# Mutating a minibinder against acyl-protein thioesterase 1

The target is acyl-protein thioesterase 1 from Ramalinaceae.

Target sequence: MDAGIASSRIVIGGFSQGGAISLFTGIASSQKLGGIFGLSSYLLLHDKIKDYATKDQANMETPIFMGHGDSDPLVQYQWGKDTAKVLGELGWKVEFRTYKGLAHSADPEEINDLEKWLEGRVSAK

Starting binder sequence: MYVFAFYFDEDDRLVVIQYDVETGEVYVYRRRPENFSEEYEETIEVLRGGFRPVPRFRRSRRPARWFLRLLFGR

A model of the two together, with the target as the first chain:
Amino acid sequence: MDAGIASSRIVIGGFSQGGAISLFTGIASSQKLGGIFGLSSYLLLHDKIKDYATKDQANMETPIFMGHGDSDPLVQYQWGKDTAKVLGELGWKVEFRTYKGLAHSADPEEINDLEKWLEGRVSAK
Amino acid sequence: MYVFAFYFDEDDRLVVIQYDVETGEVYVYRRRPENFSEEYEETIEVLRGGFRPVPRFRRSRRPARWFLRLLFGR
């Protein structure tokens, strides 16, 4: 039935639109994931999260990492910040980090932070 | 553990980067979905293990770091 991979051993994430798809998938999935991340990203229709979030809340305890540059002109910083705020208010386990002066890109600090977060997901095993 | 990362390249293709933590292997493949519904369905199919591309990159000694740098399209 499964393709040989337990969903709790899967981390999903992305950058920009790829992060948006990954955040949406994590919120909507009925399979518990090992982690979710979104970089310079947002959640489509974040004001309607309850409309598409799974009722069994399979990923309510799943760690979510979000990183965003505060100078991003393409995916506005406020969109990412608002996404994290709404998810947190609804009970999701979101860590949101701001990278001052960073535009729609990544820098070594963000890459290091994400690498450390990912190592935490692997070590929990 | 498997790490899947998604981004769109300069040609608007959905790039999927798959990292197998246990083997250190990294796989990269690209799709061109036509709408959000296709993007979501392809994401779900990846999570089910339905897309197993031929490896395009050699493993590295520090695959987690290399995998993360690929995410930004270099």

All structures and outcomes described here are computed predictions, not laboratory measurements.

## The first strand and the two helices

Trial 1 gives the binder asparagine in place of Ala5 and isoleucine in place of Phe6 on its first strand, glutamine in place of Tyr40 on its first helix, and isoleucine in place of Arg69 on its second. The parent sequence, here the starting binder, has no reliable docked position, so its contacts are unknown. Predicted affinity decreases. The variant is no easier to place, and no contact explains the loss.

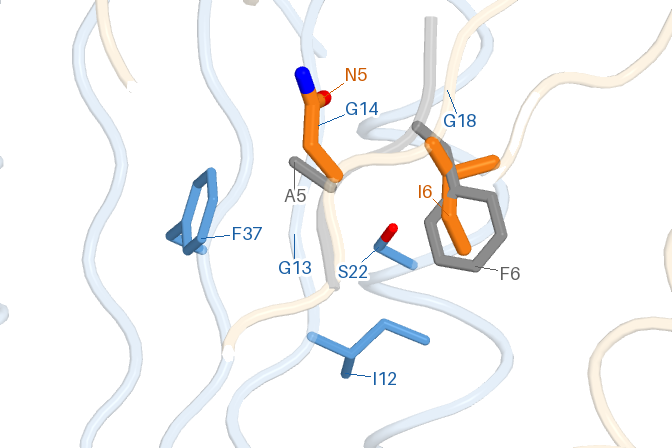
Binder mutations Phe6 to isoleucine and Ala5 to asparagine near target Ile12, Gly13 and Phe37, with old side chains gray, new ones orange and target residues blue. Throughout, dashed lines are the polar contacts of just the one model drawn; only those that persist from model to model count as bonds in the text.

Trial 2 puts threonine in place of Ala5, methionine in place of Arg48 on the first helix, and asparagine in place of Arg65 and arginine in place of Leu68 on the second. The variant underperforms in silico. Its placement is uncertain, and the four effects cannot be separated.

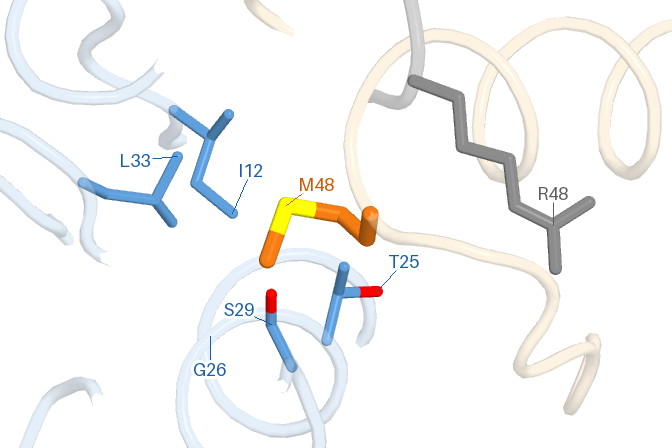
Methionine in place of binder Arg48, with the parent overlaid, near target Thr25, Ser29 and Leu33.

Trial 3 combines asparagine in place of Tyr2 and histidine in place of Phe8 on the first strand with two loop mutations, leucine in place of Val21 and tyrosine in place of Arg52. Predicted affinity is essentially unchanged. No clear binding mode emerges, and the parent sequence stays.

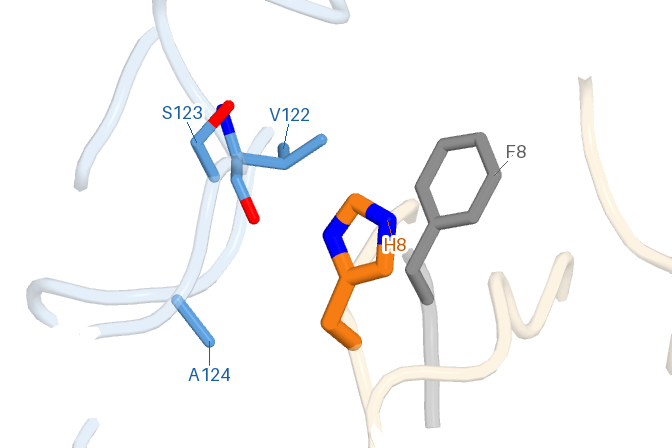
Histidine in place of binder Phe8, with the parent overlaid, near target Val122, Ser123 and Ala124.

## Aromatic positions on the first strand

Trial 4 tests phenylalanine in place of Tyr2 alone, removing just a hydroxyl. This is predicted to weaken binding. The position may prefer a polar group, though there is no dependable complex to support that inference.

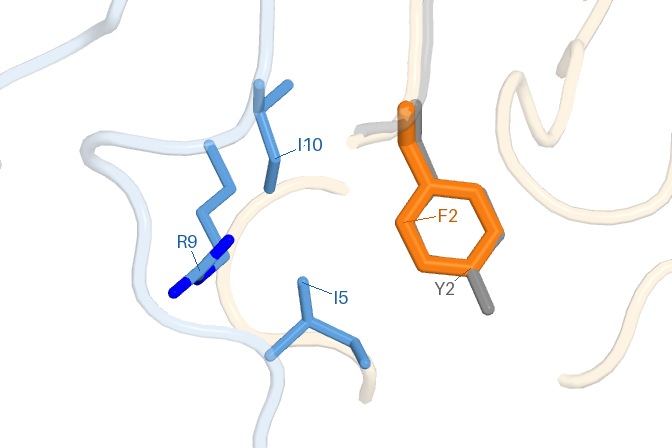
Phenylalanine in place of binder Tyr2, near target Ile5, Arg9 and Ile10.

Trial 5 has methionine in place of Phe4 on the strand, leucine in place of Tyr40 and threonine in place of Arg48 on the first helix, and glutamine in place of Leu71 on the second. Predicted affinity decreases. Losing two aromatic rings and a helix leucine could cost packing, but the docking remains unresolved.

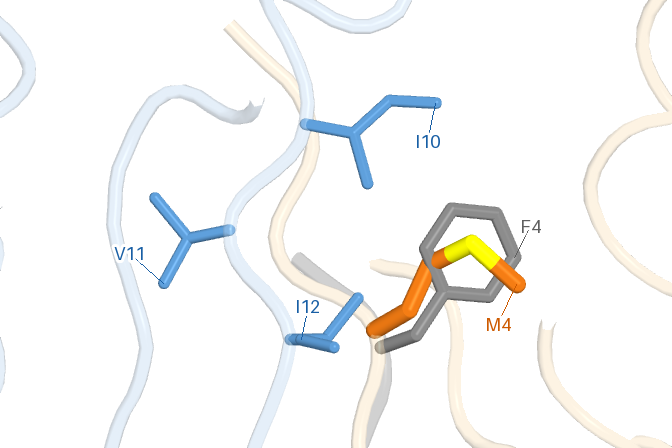
Methionine in place of binder Phe4, near target Ile10, Val11 and Ile12.

Trial 6 makes one strand mutation, leucine in place of Phe8. It underperforms in silico. A smaller hydrophobic side chain seems unhelpful here, for reasons no contact reveals.

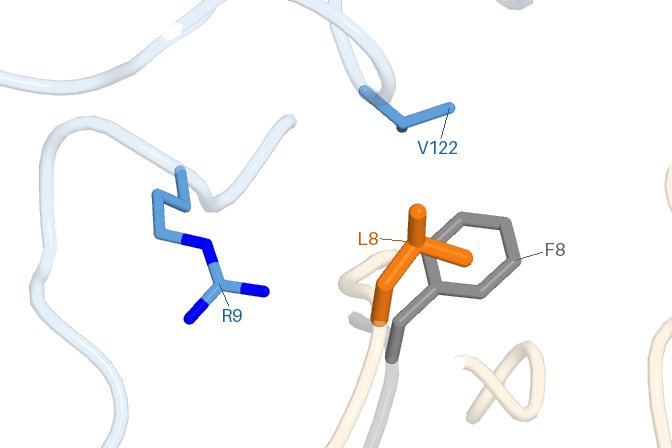
Leucine in place of binder Phe8, with the parent overlaid, near target Arg9 and Val122.

Trial 7 enlarges a strand ring, with tryptophan in place of Phe4. The mutation is predicted to weaken binding. The indole may be too bulky, although without a settled complex this is conjecture.

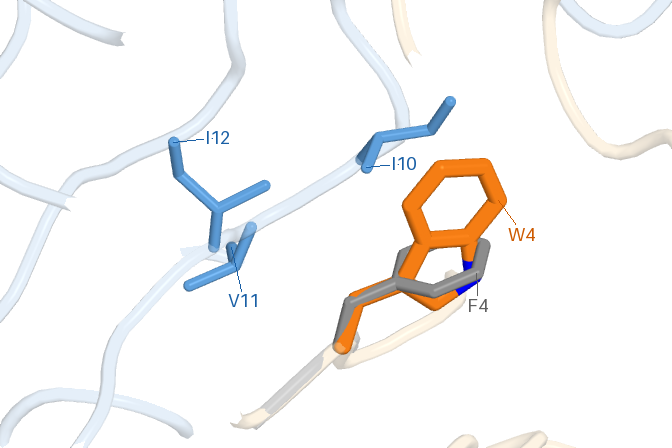
Tryptophan in place of binder Phe4, near target Ile10, Val11 and Ile12.

Trial 8 brings phenylalanine in place of Tyr7 and methionine in place of Phe8 on the strand, glutamine in place of Arg62 in a loop, and leucine in place of Phe72 on the second helix. Against the parent sequence, predicted affinity decreases. There are no trustworthy contacts to say why.

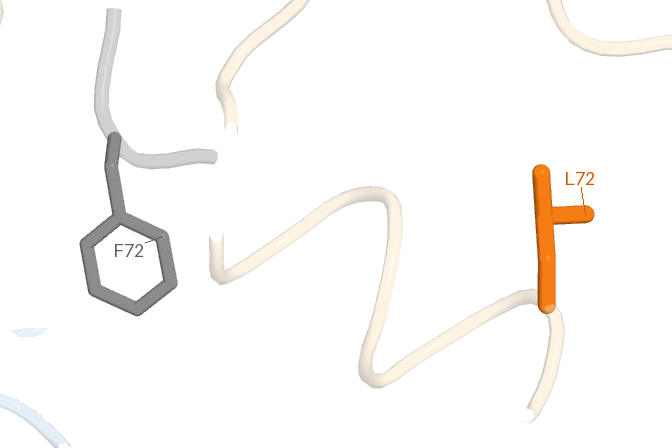
Leucine in place of binder Phe72, with the parent overlaid and no target residue close enough to draw.

Trial 9 places serine in place of Phe6 and glutamate in place of Tyr7 on the strand, with tyrosine in place of Ala64 and asparagine in place of Leu68 on the second helix. The combination underperforms in silico and has no defined site. Stripping away so much nonpolar surface may harm the binder's own fold.

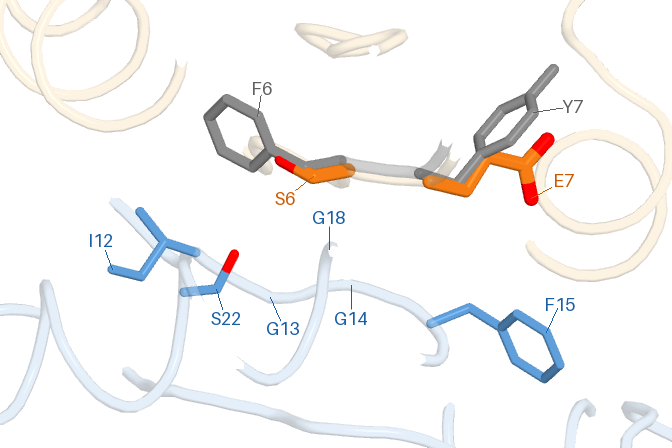
Serine in place of binder Phe6 and glutamate in place of Tyr7, near target Ile12, Gly13 and Phe15.

## The first helix and its surroundings

Trial 10 introduces aspartate in place of Ala5 on the strand, asparagine in place of Glu39 and aspartate in place of Arg48 on the first helix, and tyrosine in place of Arg52 in the following loop. Together they are predicted to weaken binding. Aspartate generally suits strands poorly, but the uncertain docking leaves the cause open.

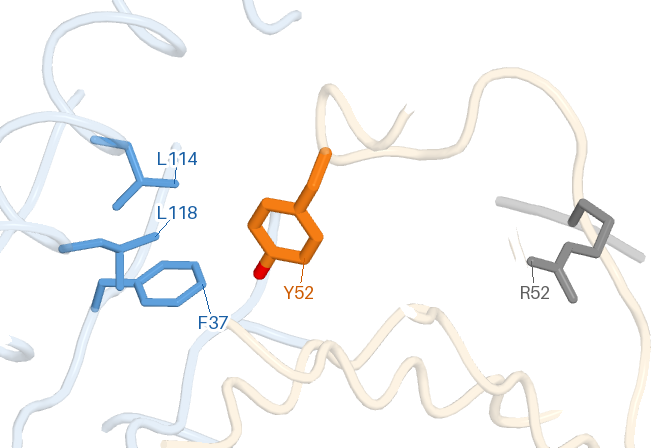
Tyrosine in place of binder Arg52, with the parent overlaid, near target Phe37, Leu114 and Leu118.

Trial 11 uses methionine in place of both Phe36 and Leu47 on the first helix, with lysine in place of Arg69 and histidine in place of Phe72 on the second. Predicted affinity decreases, with no reliable interface to account for it.

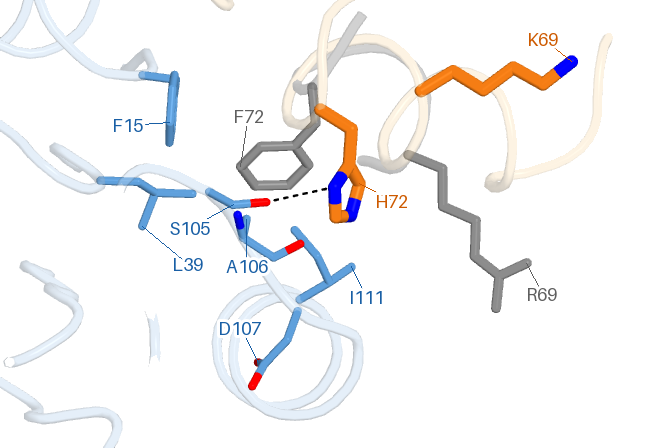
Histidine in place of binder Phe72 and lysine in place of Arg69, near target Phe15, Leu39 and Ile111.

Trial 12 pairs isoleucine in place of Leu47 with proline in place of Arg52. The pair underperforms in silico. Proline might constrain the loop awkwardly, but neither mutation is isolated and the binding mode is undefined.

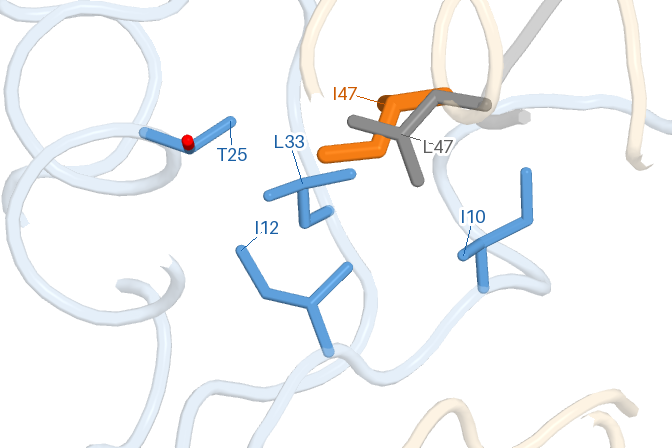
Isoleucine in place of binder Leu47, near target Ile10, Ile12, Thr25 and Leu33.

Trial 13 sets arginine in place of Tyr2 and glutamate in place of Phe8 on the strand, threonine in place of Gly49 on the first helix, and leucine in place of Ala64 on the second. Predicted affinity increases, and this variant becomes the parent sequence.

The binder now docks in a defined position. Its Arg2 lies against target Ile5 and forms backbone-to-backbone hydrogen bonds with target Arg9 and Val11. Binder Glu8 meets target Gln17, binder Leu64 rests on target Glu115, and binder Thr49 only grazes target Asp2. The backbone bonds suggest that strand pairing holds the binder in place. They do not require arginine itself, and no single mutation can take the credit.

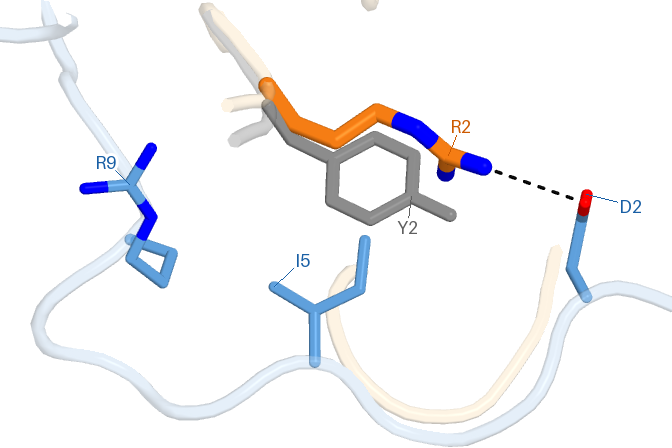
Arginine in place of binder Tyr2, near target Asp2, Ile5 and Arg9.

Trial 14 has glutamate in place of Gly24 on the third strand, arginine in place of Phe36 and alanine in place of Ser37 on the first helix, and glutamine in place of the terminal Arg74. Binder Phe36 sits against target Ile21 and Phe24, binder Arg74 brushes target Ser105, and the other two make no lasting contact. Predicted affinity holds about level, and the mutations are not kept.

Binder Arg36 hydrogen bonds to target Gln17, and binder Thr43 gains a hydrogen bond to target Thr25. Contacts at the other mutated positions are unchanged. The new polar bonds may roughly offset the lost aromatic packing.

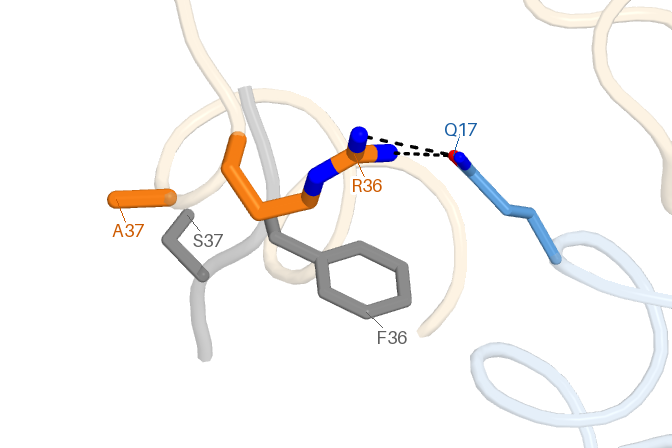
Arginine in place of binder Phe36 and alanine in place of Ser37, with the parent overlaid, near target Gln17.

## Around target Ile21 and Phe15

Trial 15 puts serine in place of both Met1 and Phe6, asparagine in place of Leu14 on the second strand, and tyrosine in place of Phe72. Binder Met1 touches target Arg9, Val11, Arg121 and Val122. Binder Phe6 covers target Ile12 and Gly18 and pairs with the backbone of target Gly13. Binder Leu14 skims target Ile21, while binder Phe72 nestles among target Phe15, Leu39, Ala106 and Glu110.

Predicted affinity decreases sharply, and the parent sequence stays. The variant loses its defined docking altogether. Every mutation adds polarity at a largely nonpolar contact, which probably removes several anchors at once, though their shares are unknown.

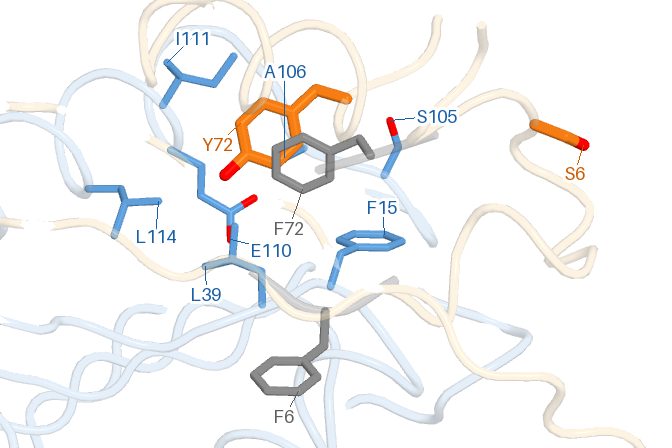
Tyrosine in place of binder Phe72 and serine in place of Phe6, with target Phe15, Leu39, Ala106 and Glu110.

Trial 16 tests alanine in place of Glu39, a first-helix residue with no persistent target contact. The mutation is predicted to strengthen binding and is carried forward. Binder Ala39 lightly touches target Ile21, and binder Phe4 shifts from target Ile10 to Ile12. So faint a new contact suggests that the benefit comes from removing a charge beside a hydrophobic patch, or from alanine's preference for helices.

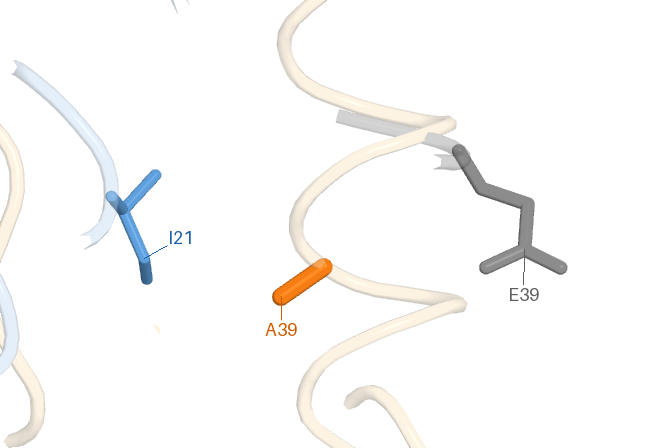
Alanine in place of binder Glu39, with the parent overlaid, near target Ile21.

Trial 17 combines histidine in place of Phe6 with isoleucine in place of Leu47. Binder Phe6 contacts target Ile12, Gly18 and Ile21 and shares a backbone bond with target Gly13, while binder Leu47 makes a backbone hydrogen bond to target Gln31. The variant outperforms in silico and becomes the parent sequence.

Binder His6 keeps the bond to target Gly13 and the contact with target Ile21, and binder Ile47 presses against target Gln31 and Leu33. Binder Leu14 now reaches target Gln17, and binder Ile44 reaches target Thr25 and Ser29. Meanwhile binder Phe4 leaves target Ile12, and binder Arg65 leaves target Ile111. The first helix may be seated better. Isoleucine at position 47 also appears in the underperforming trial 12, so any benefit may depend on the surrounding sequence.

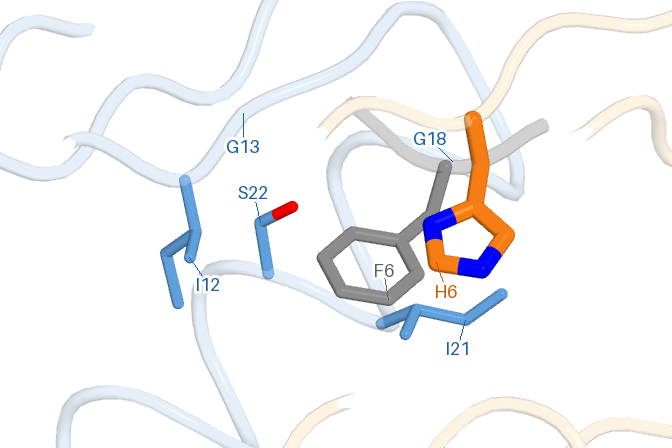
Histidine in place of binder Phe6, near target Ile12, Gly13, Gly18 and Ile21.

Trial 18 brings glycine in place of Asp12 on the second strand, serine in place of Asn35 and arginine in place of Phe51 in loops, and methionine in place of Phe72. The first two have no stable target contact. Binder Phe51 leans on target Ile5 and Ile10, and binder Phe72 on target Phe15, Leu39, Ala106 and Glu110. Predicted affinity increases, and all four mutations are kept.

Binder Arg51 lies along target Asp2 and hydrogen bonds to its backbone. Binder Met72 retains the ring's partners and adds target Ile111, while binder Gly12 and Ser35 still have no lasting contact. A flexible nonpolar chain may fit this patch better, and arginine plausibly suits the acidic target Asp2, but neither is tested alone.

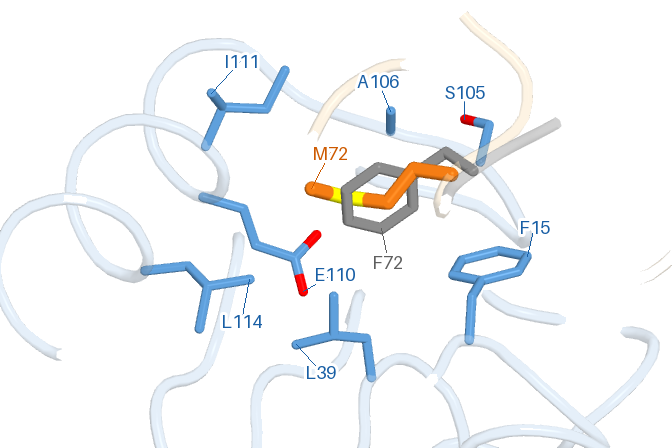
Methionine in place of binder Phe72, near target Phe15, Leu39, Ala106 and Ile111.

## The whole interface

The design from trial 18 is the best overall, and it outperforms the starting binder in silico by a wide margin.

Final binder sequence: MRVFAHYEDEDGRLVVIQYDVETGEVYVYRRRPESFSEAYEETIEVIRTGRRPVPRFRRSRRPLRWFLRLLMGR

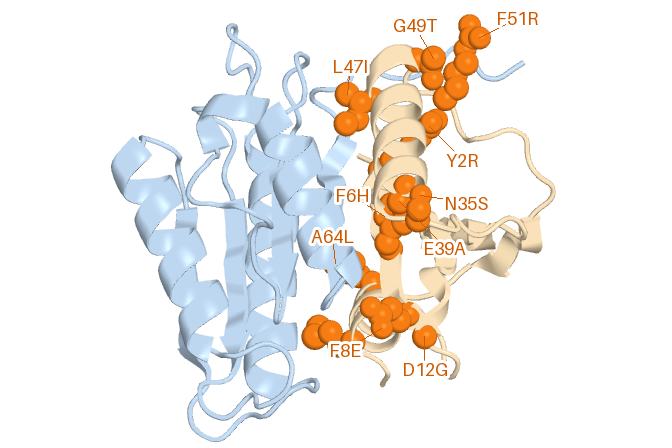
The final complex, with the target pale blue, the binder pale orange and side chains that differ from the start as orange spheres.

The predictions favor a binder whose first strand pairs with the target's backbone, with binder Arg2, Phe4 and His6 bonding to target Arg9, Val11 and Gly13. Nonpolar side chains support this pairing, with binder Met1 on target Val11 and Val122, and binder Val3 on target Phe37 and Leu118. Complementary charges lie nearby, where binder Arg2 and Glu22 form salt bridges with target Asp2 and Arg9 respectively, and binder Arg51 also engages target Asp2.

On the helices, the predictions favor mostly hydrophobic faces. Binder Phe36, Ala39, Tyr40, Thr43, Ile44 and Ile47 cover the target from Ala20 to Leu33, with a small uncharged residue preferred over glutamate at position 39. Binder Leu64, Leu68, Leu71 and Met72 cover target Phe15, Phe37, Leu39, Ile111, Leu114 and Leu118, and binder Arg65 adds a salt bridge to target Glu115.

They disfavor making several nonpolar anchors polar at once. In the starting sequence, they also disfavor phenylalanine at binder position 2, tryptophan at position 4 and leucine at position 8, although no dependable structure explains those results.